# Minibinder replacements against a Methylosinus S24 family peptidase

The target was an S24 family peptidase from Methylosinus.

Target sequence: MGFNGKTRAATPDAAQLIRSTGFSMAPTIADRALIMVDRFSRDVVDGEIYVVSLGDEVRIKRVHKAISGKITLESDNDDKRLFPDEELSPADSMQLRVRGRAFWTEKEL

Starting binder: QIEILFSMRDILRAFRLYLRKNGRRPPTKEVLIETLRELGIPYTDDSVDAAARVFRAMLRALQ

This is the structural model for those sequences.
């Protein structure tokens, strides 16, 4: 995965460097990893990783969208007691804001 | 917990200036700060360390 590879041809204003703290997406995204996010890529493609928000809380999760329209936020960390997947209610699904798609992380997967 | 560090526009502006002045030498913190200051890009001590890691990745991609 690279800045001008197969992931997209984004404008500089469309991409943003962020840092993620936490272990919910380990080992896919390490604690304090640098991540590049394409802010133009906000339509959910099933199974891709997105920066999303519900209310004031911003998260990075793998997003699953069923044919029914049901949204599930997956934590890649296998410890489901600490990092459960979140099946969104219809109300939360309507309030979910997709901020962009993560297309690069500092440590290649 | 998500921390916004830089736009890609700012990183690319800084990288291009850095390359023009320094070639492909590994970045030092002092040179990165000088580069960011010259372009008027806001930074913190922590965001400079992140920029250094990004610059090293981009330099590797040029190889």
């Amino acid at each position: 995965m690279g800045f001008n590879g197969k992931t997209r041809a984004a404008t500089p204003d469309a991409a943003q460097l962020i840092r993620s703290t936490g272990f919910s997406m380990a080992p896919t995204i390490a604690d304090r990893a640098l991540i590049m996010v394409d802010r133009f890529s906000r339509d959910v493609v099933d199974g891709e990783i997105y920066v999303v928000s519900l209310g004031d809380e911003v998260r990075i999760k793998r997003v699953h969208k069923a044919i029914s329209g049901k949204i599930t936020l997956e934590s890649d960390n296998d410890d489901k007691r600490l990092f459960p997947d979140e099946e969104l209610s219809p109300a939360d699904s309507m309030q979910l804001r997709v901020r962009g798609r993560a297309f690069w992380t500092e440590k290649e997967l | 917990q998500i921390e916004i560090l830089f736009s890609m526009r700012d990183i690319l502006r800084a990288f291009r200036l850095y390359l023009r002045k320094n070639g492909r030498r590994p970045p030092t913190k002092e040179v990165l700060i000088e580069t960011l200051r010259e372009l008027g890009i806001p930074y913190t001590d922590d965001s400079v360390d992140a920029a250094a890691r990004v610059f090293r990745a981009m330099l590797r991609a040029l190889q």

All structures were predicted, and every binding outcome came from computed assessment of their interfaces, not from measurement.

## Trial 1

The first replacement was Q to M at position 1, where the binder's strand formed a backbone hydrogen bond with target T21. Predicted binding was essentially unchanged, so the starting design remained the baseline. M1 kept the bond, which needs no particular side chain, and added packing against T21 without evident benefit.

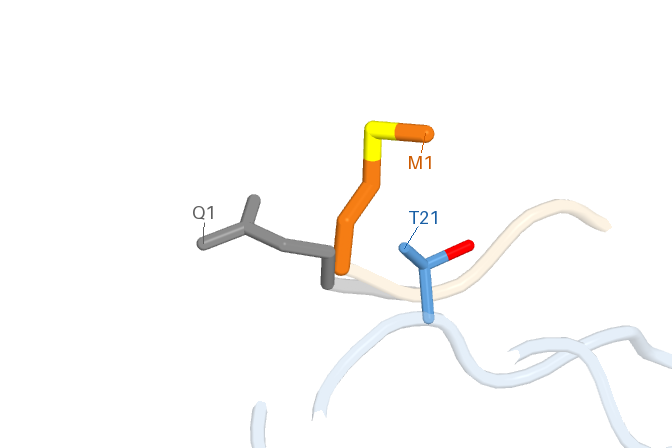
Q to M at position 1 beside target T21, with the old side chain gray, the new one orange and target residues blue. Throughout, dashed lines are the polar contacts of just the one model drawn; a bond that most other predictions lack is treated as absent in the text.

## Trial 2

Two replacements were made in the binder's third helix: V to I at position 54 and M to F at position 58. V54 had rested against target L17, while M58 had no consistent target contact. The pair was predicted to impair binding and was dropped. The variant could not be placed reliably on the target; either bulkier side chain may have crowded the interface or the binder's core.

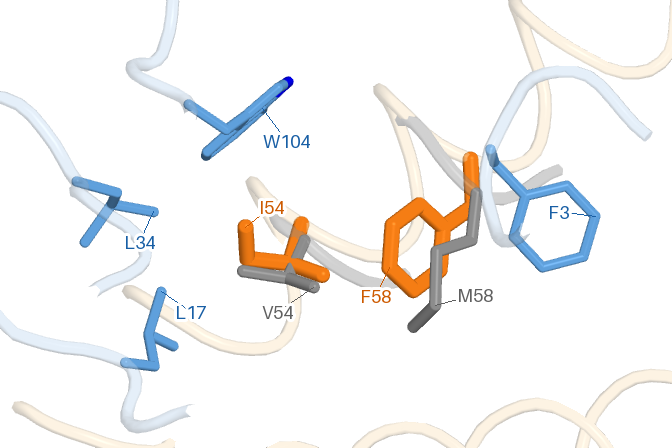
V to I at position 54 and M to F at position 58, with target F3, L17, L34 and W104.

## Trial 3

The binder's strand received I to P at position 4, which only grazed target Q16, L17 and I18. This was expected neither to help nor to hurt, and the baseline stood. P4 was equally peripheral, although binder F6 gained a hydrogen bond from its backbone to target Q16. Proline lacks a backbone NH, but the strand pairing apparently needed none here.

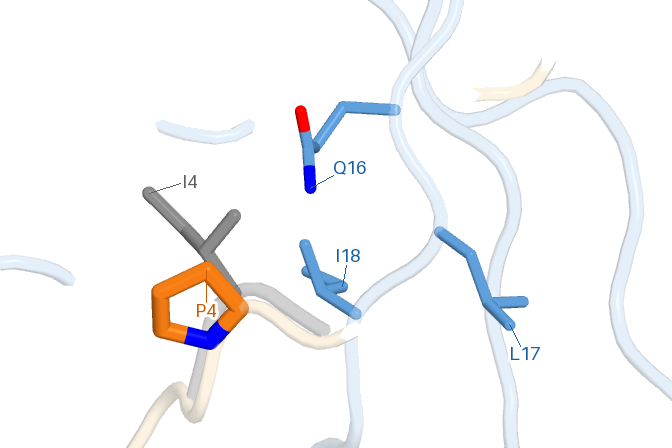
I to P at position 4, with target Q16, L17 and I18.

## Trial 4

The replacement was E to L at position 3. Binder E3 had held target R19 through both a backbone hydrogen bond and a salt bridge. Leucine was expected to hurt binding and was not kept. No dependable bound structure emerged, plausibly because an uncharged side chain could not pair with the arginine.

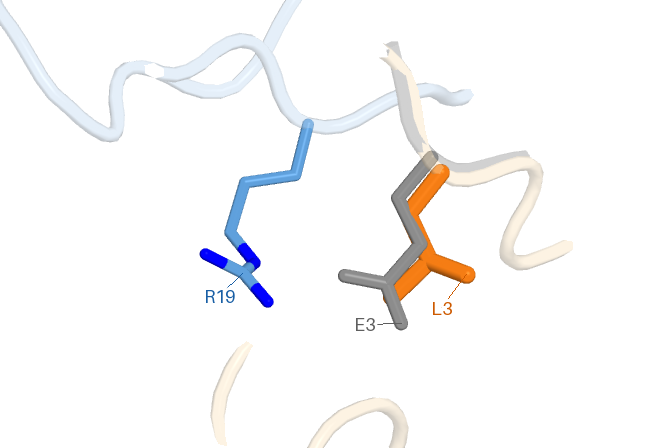
E to L at position 3, with target R19.

## Trial 5

This trial combined Q to S at position 1 with M to L at position 8. Binder Q1 had bonded to the backbone of target T21. M8, in the first helix, had packed against target P12, A15 and M36 and bonded to the A15 backbone. Together the replacements were predicted to improve binding, giving a new baseline. Both residues kept their predecessors' contacts. The less flexible leucine may have suited this nonpolar patch, but its contribution could not be separated from that of serine.

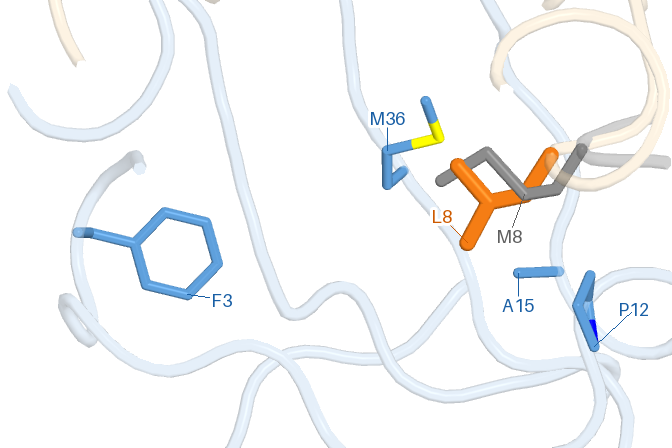
M to L at position 8, with target F3, P12, A15 and M36.

## Trial 6

The binder's strand was altered by I to L at position 4 and F to W at position 6. I4 had only brushed the target, whereas F6 had formed a backbone hydrogen bond with target L17. The prediction was for impaired binding, so neither was retained. L4 stayed peripheral, and W6 added packing on L17 and a bond from its backbone to target Q16. These extra contacts did not explain the decline.

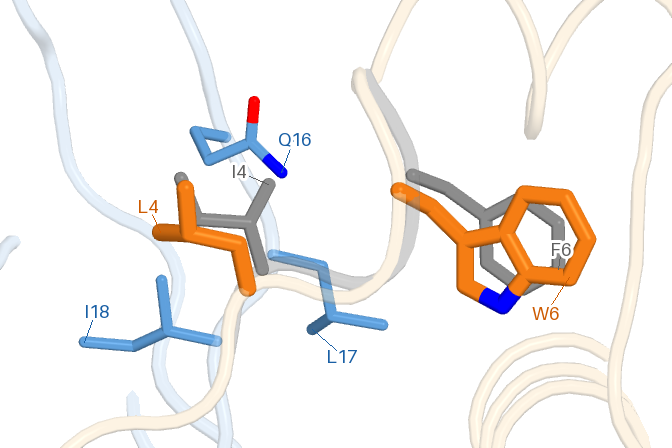
F to W at position 6 and I to L at position 4, with target Q16, L17 and I18.

## Trial 7

F to M at position 6 was paired with R to Y at position 9. Binder F6 had bonded to the target L17 backbone; R9, in the first helix, had bonded to the target P12 backbone and lain against P12 and D13. Predicted binding held roughly level, and the baseline was kept. Both backbone bonds survived. Y9 lost the D13 contact, while target Q16 gained a bond to the M6 backbone and packing from binder I4. The replacements may have been individually tolerated or may have offset each other.

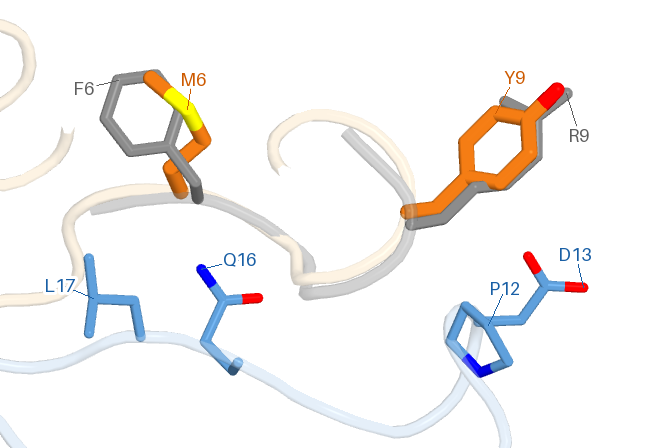
R to Y at position 9 and F to M at position 6, with target P12, D13, Q16 and L17.

## Trial 8

The replacements were S to Y at position 1 and R to K at position 9. Binder S1 had bonded to target T21, and R9 had contacted target P12 and D13. This combination was expected to hurt and was set aside. Y1 added packing on T21, while K9 kept the P12 contacts but lost D13. That loss was an incomplete explanation, since it had also occurred in trial 7 without a net penalty.

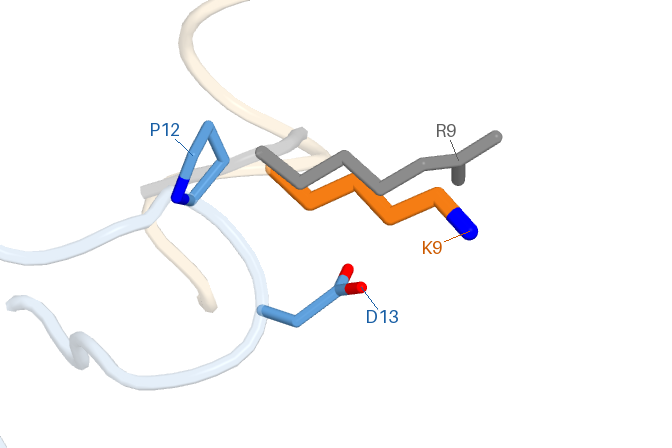
R to K at position 9, with target P12 and D13.

## Trial 9

I to P at position 4, at the fringe of the interface, was combined with D to S at position 46 in the third helix. Binder D46 had formed a salt bridge with target R19. Binding was predicted to improve, and this variant became the baseline. S46 hydrogen-bonded to R19 through both its backbone and its side chain. Binder F6 gained the bond to target Q16, and binder I2 lost contact with target V51. Because proline alone had been neutral on the starting design, serine was the likelier contributor, perhaps by fitting closely against an arginine already paired with binder E3.

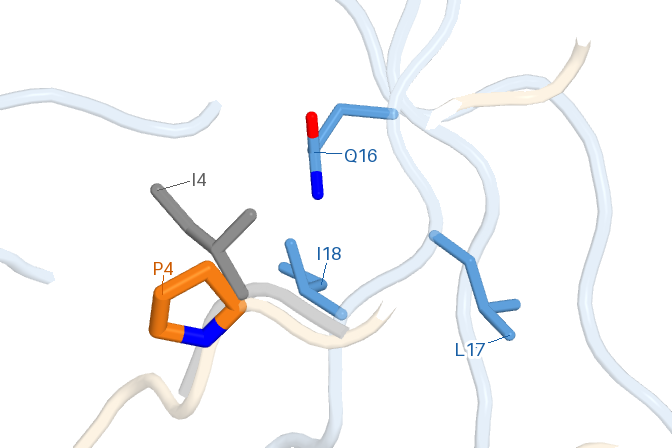
I to P at position 4, with target Q16, L17 and I18.

## Trial 10

Next came F to E at position 6, where the binder's backbone bonded to target Q16 and L17. A large impairment of binding was predicted, and the baseline was unchanged. The model found no reliable placement for the variant. Although these bonds involved the binder's backbone, the nonpolar ring may have supported the structure presenting them, a role poorly suited to a charged group.

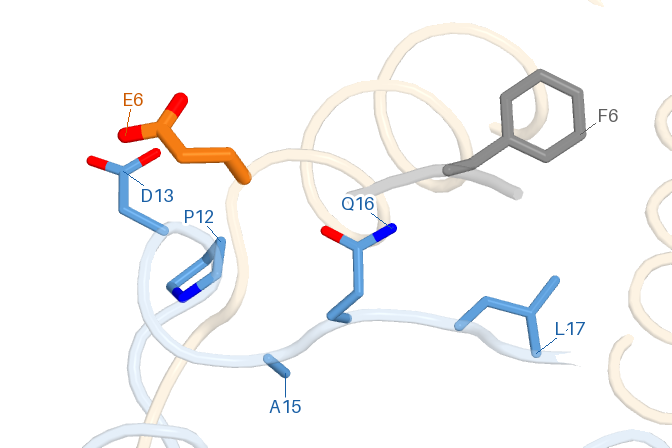
F to E at position 6, laid onto the earlier design's pose, with target P12, D13, A15, Q16 and L17.

## Trial 11

In the third helix, A to S at position 50 altered a residue that sat against target L34. It was expected to hurt binding and was discarded. S50 still touched L34 and added a hydrogen bond to target R19, while binder I2 and E3 gained packing on target V51 and R19, respectively. The cost of partly burying a hydroxyl beside leucine, or serine's weaker helix preference, may have outweighed these gains.

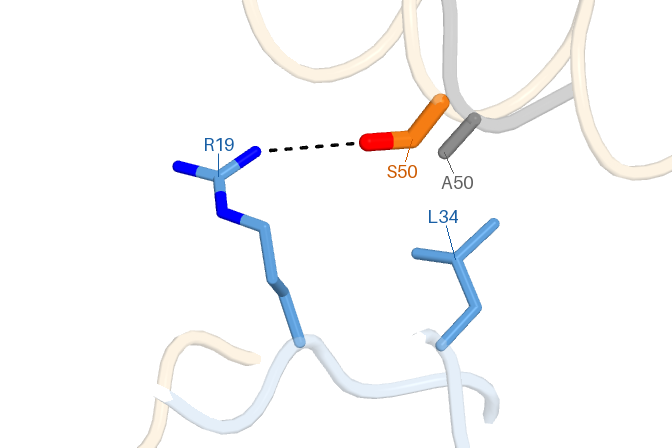
A to S at position 50, with target R19 and L34.

## Trial 12

This trial joined L to F at position 5 with A to K at position 57. Binder L5 had bonded to the target L17 backbone and packed on L17, I18 and R19; A57, in the third helix, had no regular target contact. The pair was predicted to impair binding severely and was rejected. F5 exchanged I18 for target L34 and gained a backbone bond to Q16, while K57 reached target W104, E106 and the K107 backbone. However, binder S46 lost both bonds to R19, and F6 lost its bond to Q16. Either larger residue could have shifted the binder.

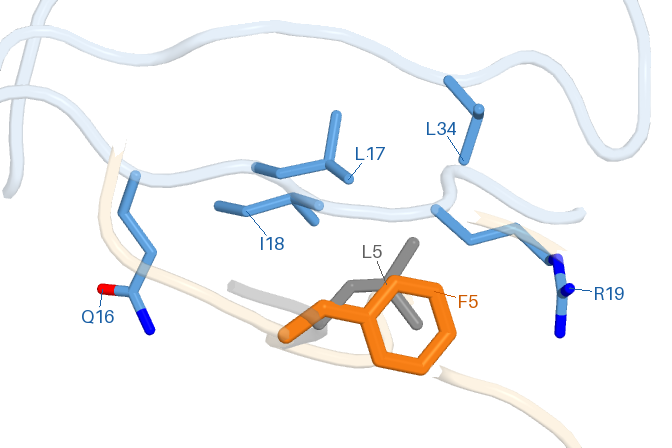
L to F at position 5, with target Q16, L17, I18, R19 and L34.

## Trial 13

E to Y at position 3 accompanied F to L at position 6. Binder E3 had supplied a salt bridge and backbone bond to target R19, and F6 had bonded to target Q16 and L17. These replacements were expected to hurt greatly, so the baseline stood. The bound arrangement was too uncertain to interpret. Removing the charge, as in trial 4, was a plausible cause, though L6 may also have contributed.

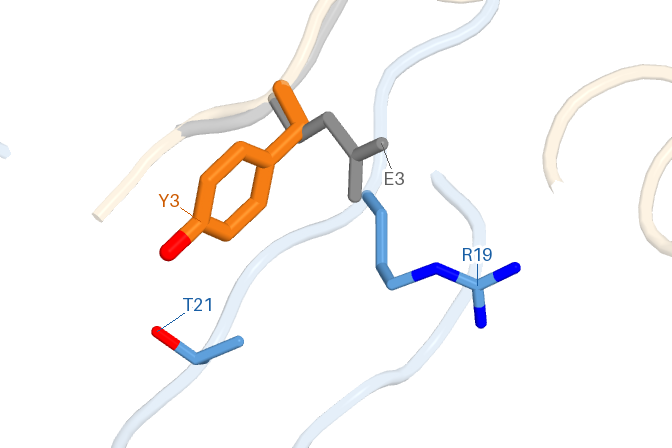
E to Y at position 3, with target R19 and T21.

## Trial 14

The replacement was A to L at position 51, a third-helix site with no persistent target contact. Leucine was predicted to improve binding and entered the baseline. L51 made no persistent contact either, so any benefit was probably indirect. It may have packed better within the binder, steadying the helix that carried S46, A50 and V54.

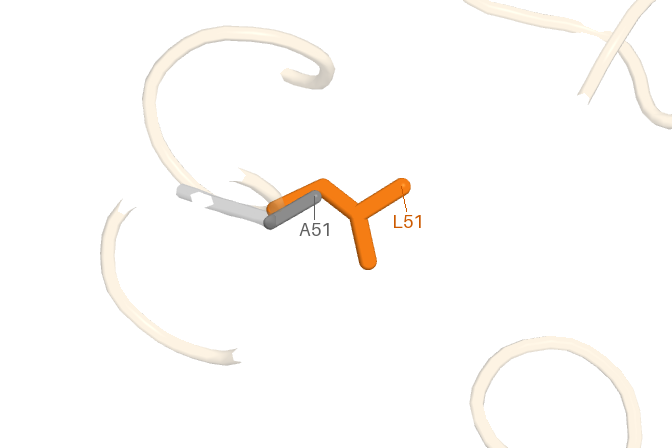
A to L at position 51, with no target residue close enough to be drawn.

## Trial 15

A to M at position 50 was tested with V to I at position 54. These binder residues had packed against target L34 and L17, respectively. Predicted binding was strongly impaired, and both were dropped. No trustworthy complex was obtained, suggesting little spare room under this helix. I54 had also featured in trial 2 but was never tested alone.

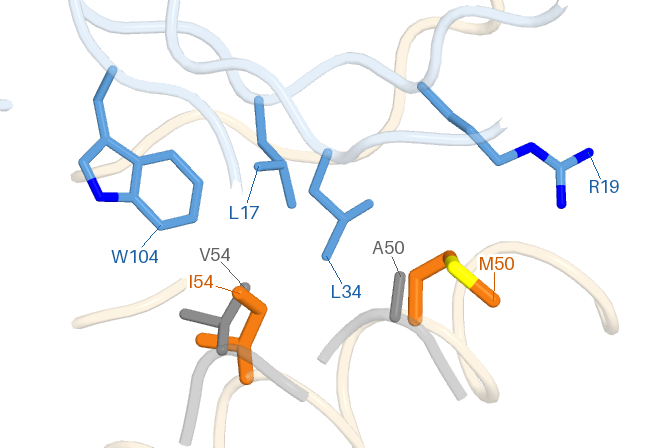
V to I at position 54 and A to M at position 50, with target L17, R19, L34 and W104.

## Trial 16

The binder's second helix received V to E at position 31 and T to V at position 35, neither of which regularly touched the target. Little change in binding was expected, and the baseline was retained. The new residues also stayed clear of the interface, which probably explained the tolerance.

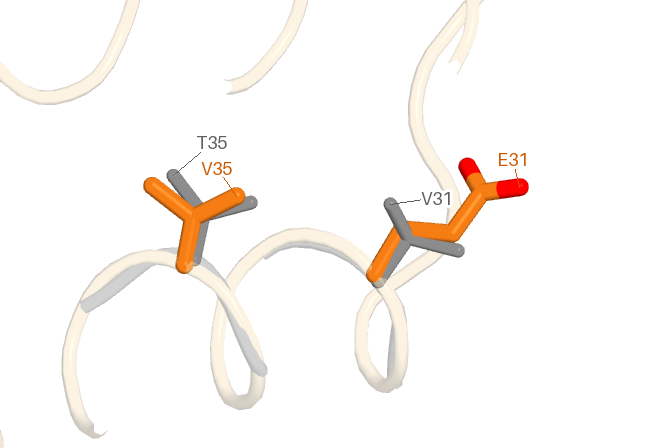
V to E at position 31 and T to V at position 35, with no target residue close enough to be drawn.

## Trial 17

The replacement was F to S at position 6, whose backbone bonded to target Q16 and L17. Serine was predicted to impair binding markedly and was not adopted. S6 kept the L17 bond, while the Q16 bond passed to binder L5. This small rearrangement hardly accounted for the outcome. Together with the glutamate result and the tolerance of methionine in trial 7, it suggested a need for nonpolar bulk.

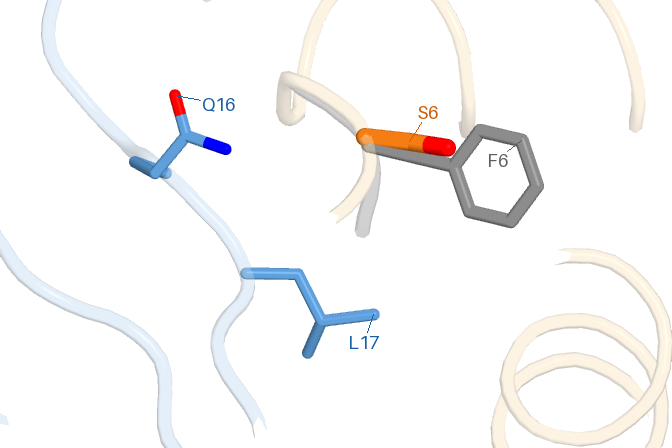
F to S at position 6, with target Q16 and L17.

## Final design and target preferences

The best design came from trial 14 and carried S1, P4, L8, S46 and L51. Its interface was modelled with confidence, and its predicted binding was far better than that of the starting design.

Final binder: SIEPLFSLRDILRAFRLYLRKNGRRPPTKEVLIETLRELGIPYTDSSVDALARVFRAMLRALQ

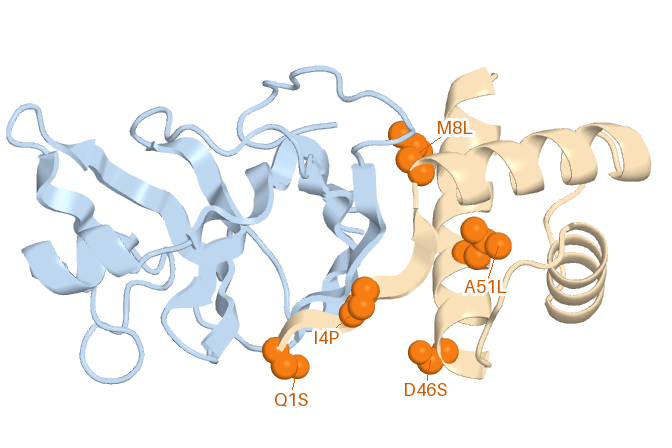
The final complex, with the target pale blue, the binder pale orange and side chains that differ from the start as orange spheres.

The predictions favored a binder strand paired with the target's strand, with backbone bonds from positions 1, 3, 5 and 6 to target T21, R19 and L17, extended by positions 8 and 9 to A15 and P12. Target R19 was best served by an acidic residue at binder position 3 and a small hydrogen-bonding serine at 46. Binder R9 and R53 formed salt bridges with target D13 and E106, although their individual value was not tested.

Aliphatic side chains supplied much of the packing: binder I2 on target I18 and I60; L5, I11 and V54 on L17; L8 and L12 on P12; and A50 on L34. The predictions also favored a sizeable nonpolar residue such as phenylalanine at position 6, and leucine at 51, away from direct contact.

They argued against removing the charge at position 3 or placing polar residues at 6 or 50. Added bulk at 5, 50, 54, 57 or 58 also warranted caution, though it was tested only in pairs. Extra contacts alone were a poor guide to predicted binding.